# Designing a minibinder for an Asticcacaulis OstA-like domain

How does a helical binder grip a surface that mixes acidic loops, exposed backbone and a modest hydrophobic patch? Covering carboxylates and carbonyls takes away their water, so polar partners have to be fitted around the nonpolar packing. The target here is an organic solvent tolerance-like N-terminal domain-containing protein from an unclassified Asticcacaulis, possibly just one domain of it.

Target sequence: MTIILAALLSLTACKPAQTVTHPSAQADASSATAPNLTAPSLAAQKPAAKTFVINELNDDDGDIMGCTTMLTRASGGRDIFREDGVDSGAKGFLRIDGKLMRVDLTGISRDNDSTGTRLFSDATGRLTVKEAYVVGAAHQESDSVEMTGNLTVTWDGVTQSVAFAGGTAC

Starting 80-residue binder: NLKKVSAEEFIKLKERYFDFFYNLYMRPFKDAEGLEEELRYIFRIMVRMLKKRYGIDFEGSEEEAFEEFKEAFKEYFKKQ

All structures are models, and every verdict on binding comes from computation, with nothing measured. Substitutions are always in the binder, and each step is compared with the best design so far, initially the starting sequence.

## Helix 1 and the target's strands

Step 1, R27Y+K52E, makes the modelled interaction much weaker. Binder Arg27 had formed a salt bridge with target Glu146, and Lys52 had rested against target Met65. Losing two positive charges and adding a negative one plausibly suits this acidic site poorly, but the variant cannot be placed reliably.

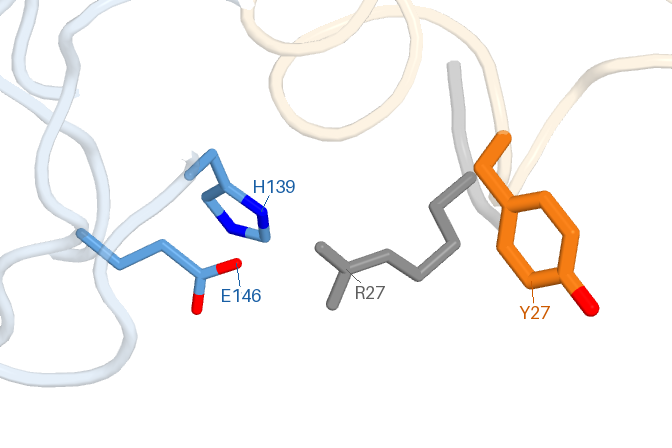
R27Y near target His139 and Glu146, overlaid on the earlier pose, with the old side chain gray, the new one orange and target residues blue. The close-ups each come from a single predicted structure, whose polar contacts are dashed; a bond that most other predictions lack is treated as absent in the text.

In step 2, D19N+F20E+R27L+K52V is strongly disfavored by the calculation, and the docking is again uncertain. The Arg27 salt bridge cannot survive, and a carboxylate replaces the Phe20 ring that covered target Met70, Ser144, Gly167 and Ala169. Either change could be costly, as could altering Asp19 or Lys52.

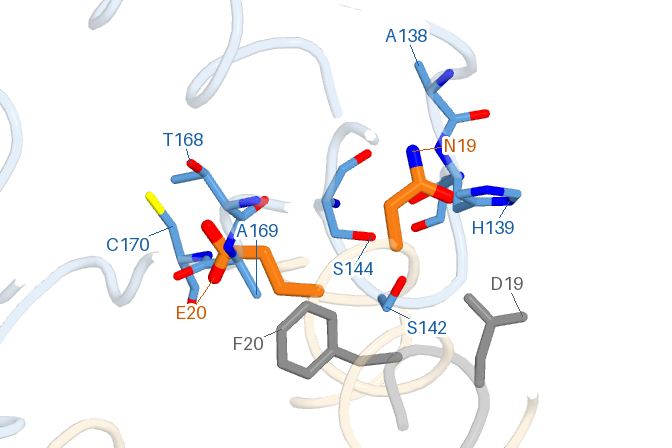
F20E and D19N, overlaid on the earlier pose, near target His139, Ser142, Ser144 and Ala169.

Step 3, R16K+L24I+D31N+E68I, is predicted to bind more tightly and becomes the best design so far. Lys16 gives up the arginine's salt bridge to target Asp143, while Ile24 keeps target Gly166 but leaves Met70. Binder positions 31 and 68 make no lasting target contact. The contacts don't explain the gain, though removing two acids may help against an acidic partner.

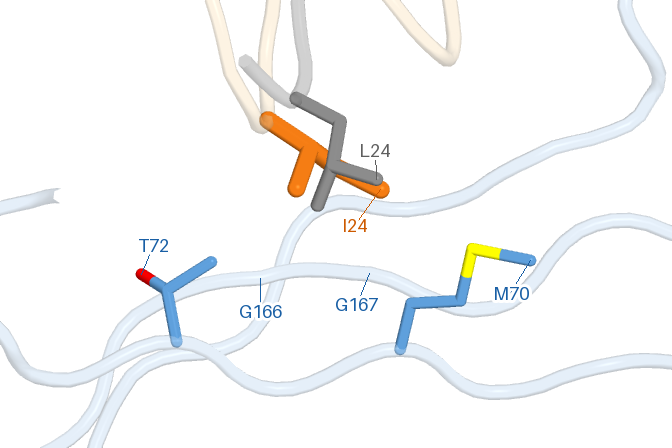
L24I beside target Met70, Thr72, Gly166 and Gly167.

## The acidic loop and neighboring sites

With K16R+I24L+R44I+R48L, step 4 is far inferior by the score. The first two substitutions restore starting residues. Ile44 loses the salt bridge to target Asp59, and Leu48 loses the arginine's hydrogen bonds to the backbone of target Asp59, Asp61 and Gly62, along with its Ile64 contact. Hydrocarbon probably compensates this polar loop poorly for lost water.

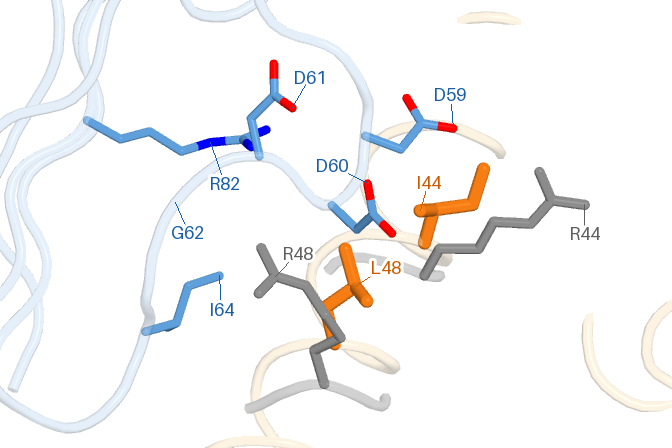
R48L and R44I at target Asp59 through Gly62, Ile64 and Arg82.

Step 5 brings Y41E+K52I, predicted to be very damaging. Binder Tyr41 had lain against target Asp59 and Arg78, hydrogen bonding to Asp79, Arg82 and the Leu57 backbone. Glutamate offers neither a ring nor a donor hydroxyl. No dependable pose emerges, and Ile52 may share the blame.

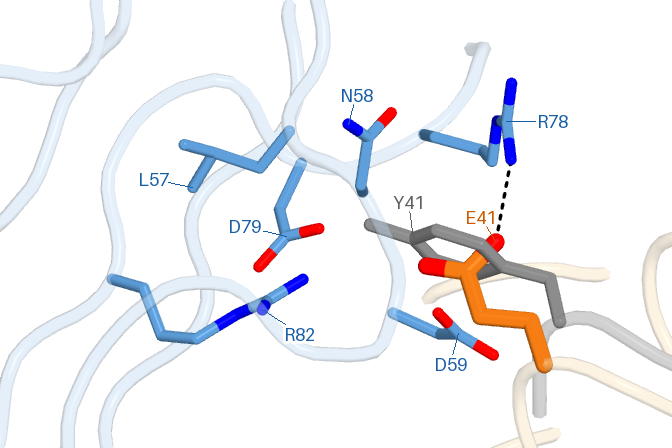
Y41E among target Leu57, Asp59, Arg78, Asp79 and Arg82.

The modelled interaction also weakens sharply in step 6, I24N+R27K+R44K+I45V. Charge is conserved, but both arginines that paired with target Glu146 and Asp59 lose their guanidinium groups. Binder position 24 turns polar and position 45 shrinks. Without a trustworthy structure, these effects cannot be separated.

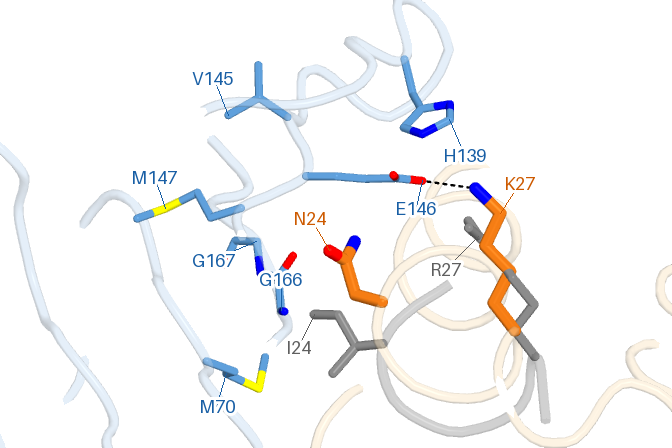
I24N and R27K near target Met70, His139, Glu146 and Gly166.

For step 7, Y17K+R48Y, the calculation favors the variant, and both substitutions carry forward. Binder Tyr17 had only grazed the target, whereas Lys17 hydrogen bonds to the backbone of target Ser142 and Cys170. Tyr48 bonds to the backbone of target Asp60 and Gly62 and still contacts Ile64, without putting a positive charge beside target Arg82. Either substitution could account for the gain.

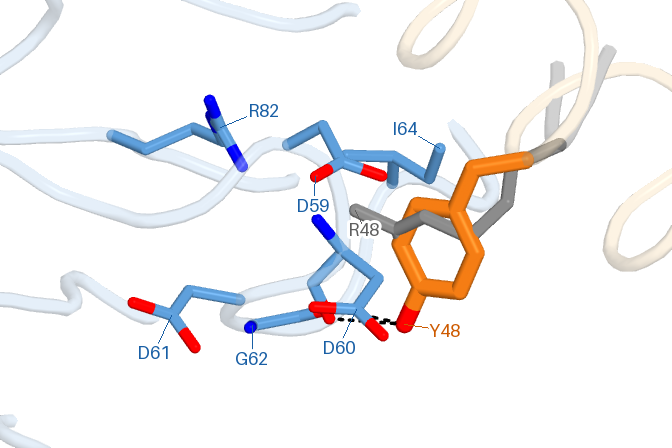
R48Y with target Asp59 through Gly62, Ile64 and Arg82.

Step 8, K17N+R53K, is predicted to bind more weakly. Binder Asn17 loses both backbone hydrogen bonds. Lys53 keeps the bond to target Gly66 but drops those to Thr68 and the Ile64 backbone, perhaps because a single amine cannot span as many acceptors as a guanidinium.

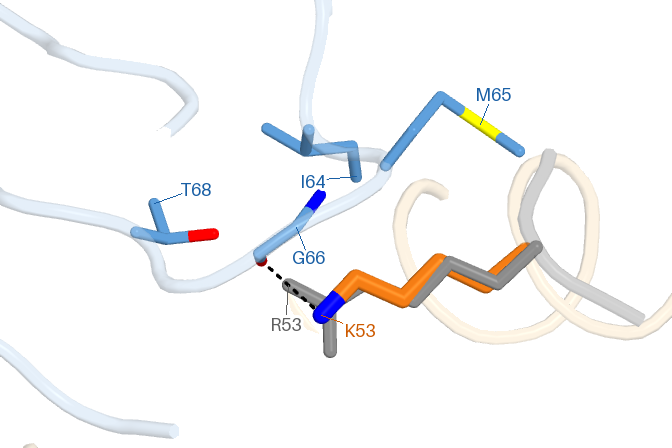
R53K beside target Ile64, Met65, Gly66 and Thr68.

R27H+Y48R, step 9, comes out inferior by the score. Binder His27, shorter and mostly neutral, no longer reaches target Glu146. Arg48 recovers its old loop bonds but also its closeness to the like-charged target Arg82. With two changes, this does not isolate the value of Tyr48.

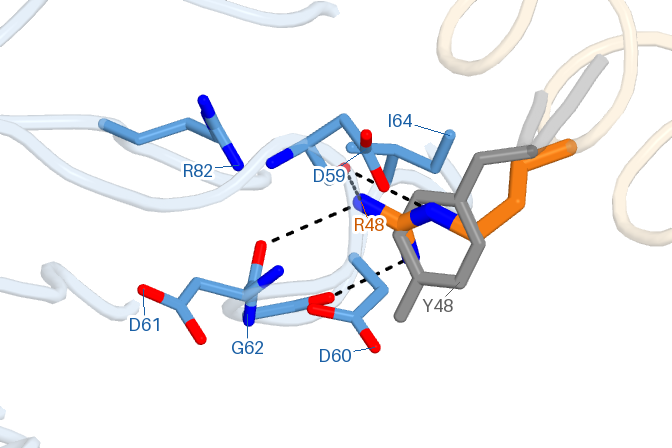
Y48R with target Asp59 through Gly62, Ile64 and Arg82.

## Polar contacts and packing across both helices

In step 10, D19Y+N23Q+Y41D+I45K is heavily disfavored by the calculation, leaving the binder's position unresolved. Binder Asp19 and Asn23 had hydrogen bonded to target Ser142 and His139, and Ile45 had touched target Asp59. Replacing Tyr41 with another acid, near target Asp59 and Asp79, is one likely liability.

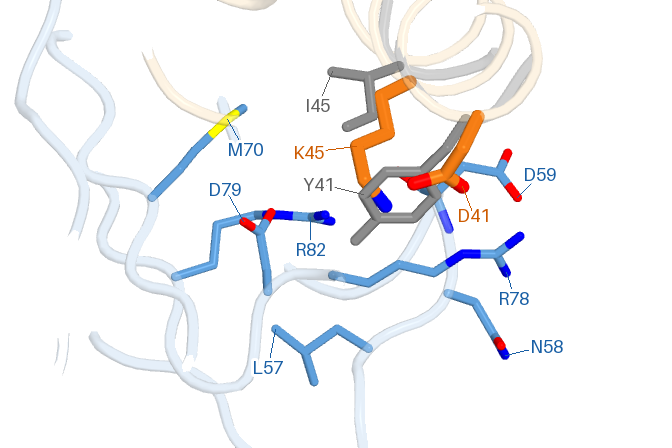
Y41D and I45K, overlaid on the earlier pose, near target Asp59, Met70, Asp79 and Arg82.

Step 11 is Y48K+M49Q, and the modelled interaction gets far weaker. Binder Lys48 retains both backbone bonds and even adds a salt bridge to target Asp63. However, neither new residue contacts target Ile64 as the old pair did, suggesting that an extra charge pair cannot replace this nonpolar cover.

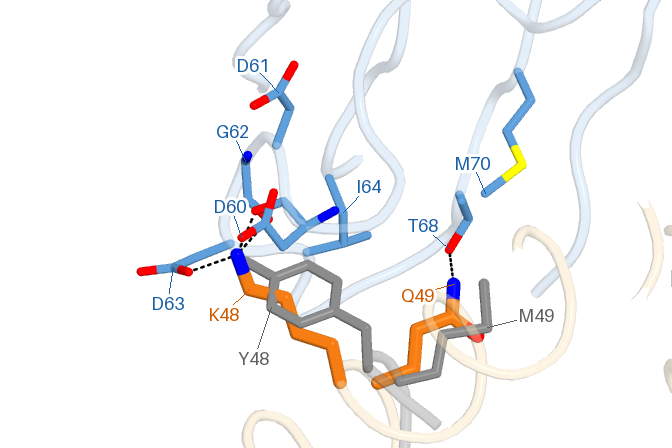
Y48K and M49Q around target Asp60, Asp63, Ile64 and Met70.

Step 12, K16R+F20Y+E38A+Y41W, is predicted to be highly damaging. Binder Arg16 gains a backbone bond to target Glu141, and Tyr20 gains two, to Thr68 and Gly167, while leaving Met70. Ala38 sheds only a faint contact. Trp41 leans on target Gly77 and Arg78 with none of the tyrosine's hydrogen bonds, which may outweigh the gains.

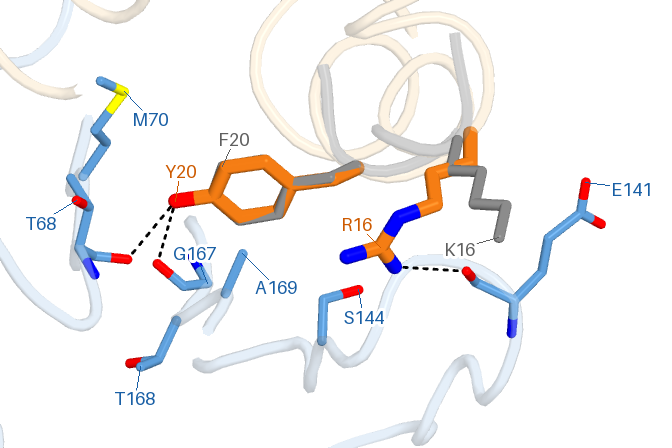
F20Y and K16R near target Thr68, Met70, Glu141 and Gly167.

Weaker binding is predicted for step 13, P28A+Y54E. Unlike proline, binder Ala28 has a backbone NH, and it now forms a main-chain bond with target Gly77 while touching Thr72 and Gly76. Position 54 stays off the interface. Elsewhere, binder Phe20 leaves target Met70 and Tyr41 loses its bond to the Asp79 backbone, so a slight shift in seating may be responsible.

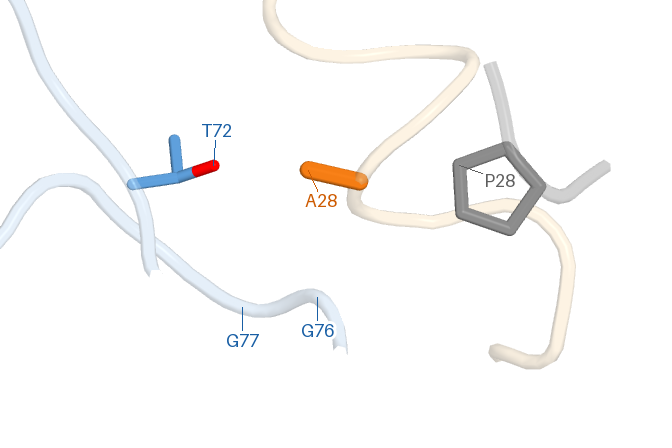
P28A beside target Thr72, Gly76 and Gly77, with the old binder overlaid on the new pose.

Step 14 combines F20M+I24T+Y41W+Y48L and is greatly inferior by the score. Three aromatic interface residues change together, removing the hydroxyls of binder Tyr41 and Tyr48, and position 24 becomes more polar. The model finds no convincing arrangement, so no single cause can be named.

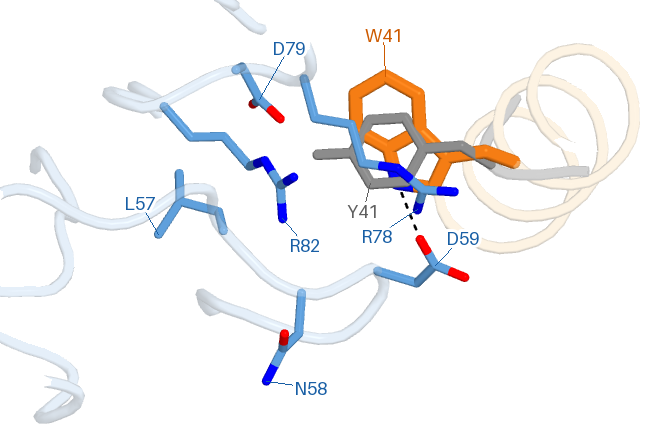
Y41W among target Leu57, Asp59, Arg78, Asp79 and Arg82.

## Helix 2 and the region around the target's C-terminus

I45L+R53K, in step 15, weakens the modelled interaction considerably. Binder Leu45 keeps target Asp59 and adds Met70, while Lys53 again loses the bonds to target Thr68 and Ile64. Binder Tyr48 and Met49 also come off target Ile64, hinting that helix 2 sits differently.

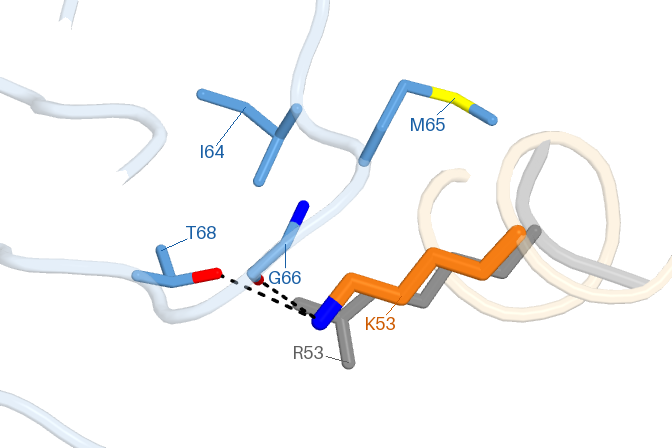
R53K against target Ile64, Met65, Gly66 and Thr68.

The calculation strongly disfavors step 16, N23I+E38S+R53L+Y76K. Binder Leu53 lies against target Ile64 and Met65 but cannot supply any of the arginine's hydrogen bonds. Ile23 likewise trades a bond to target His139 for simple packing. Binder positions 38 and 76 lose only marginal contacts, so the missing polar bonds are the likelier cause.

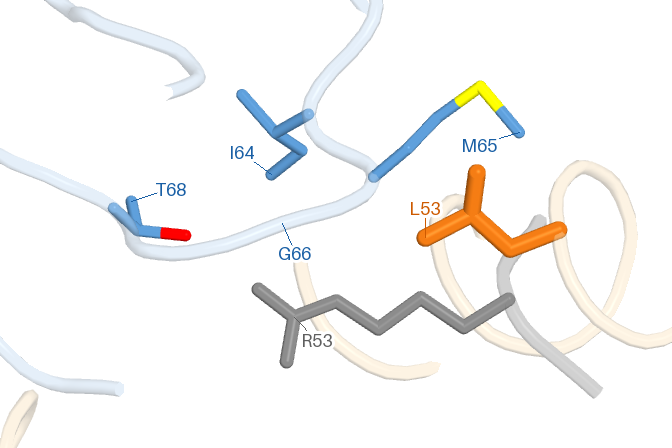
R53L beside target Ile64, Met65, Gly66 and Thr68.

Step 17, K17N+I45L, is predicted to bind much more weakly. Binder Asn17 bonds to the backbone of target Ser142 but misses Cys170, and Leu45 still touches target Asp59. The binder's Asp19 bond to target Ser142 and Arg27 salt bridge to Glu146 both disappear. K17N and R53K each fare worse with I45L than with each other, which casts suspicion on leucine, although its own contacts don't show why.

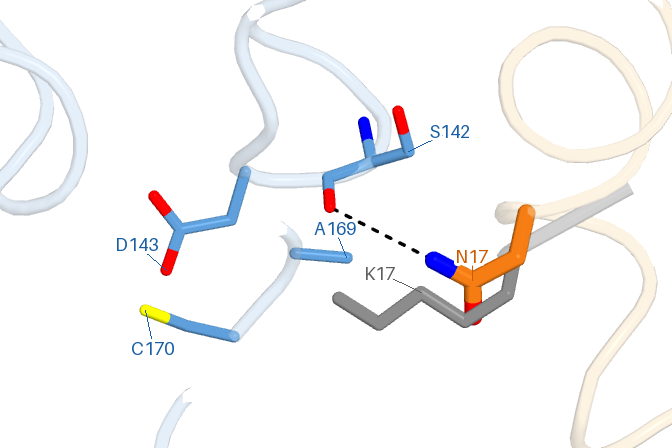
K17N near target Ser142, Asp143, Ala169 and Cys170.

## The interface as a whole

The best design overall comes from step 7 and carries R16K+Y17K+L24I+D31N+R48Y+E68I. It is far superior to the start by the score, and its interface is modelled with confidence.

Final binder sequence: NLKKVSAEEFIKLKEKKFDFFYNIYMRPFKNAEGLEEELRYIFRIMVYMLKKRYGIDFEGSEEEAFEIFKEAFKEYFKKQ

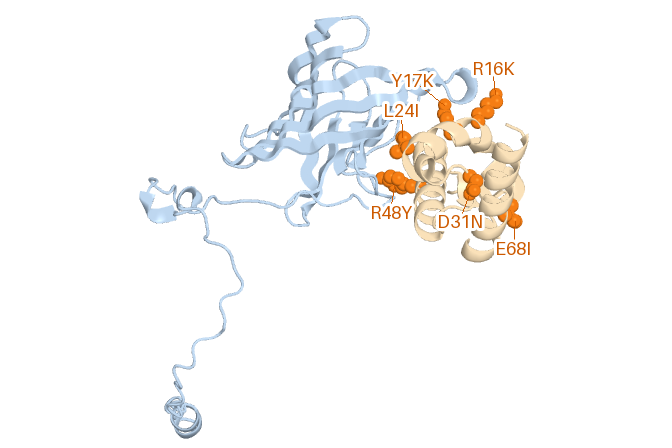
The final complex, with the target pale blue, the binder pale orange and side chains that differ from the start as orange spheres.

Since every step changes several residues, preferences at individual positions remain inferences. On binder helix 1, the predictions favor a long donor, Lys17, reaching the backbone of target Ser142 and Cys170, and a nonpolar ring, Phe20, over target Met70 and Gly167 through Ala169. Beside these, binder Ile24 covers target Gly166, while Asp19, Asn23 and Arg27 pair with target Ser142, His139 and Glu146.

On helix 2, they favor side chains that both pack and hydrogen bond: Tyr41 at target Asp79 and Arg82, Tyr48 along the acidic loop, and Arg53 at target Thr68 and the nearby backbone. Binder Arg44 and Ile45 sit against target Asp59, with Met49 on target Ile64 and Lys52 on target Met65.

The calculations argue against acids or tryptophan at binder position 41, leucine at 45, 48 or 53, shortening Lys17, Arg27 or Arg53, and uncovering target Ile64. A new salt bridge or hydrogen bond is not enough to predict a gain when established contacts are lost along the way.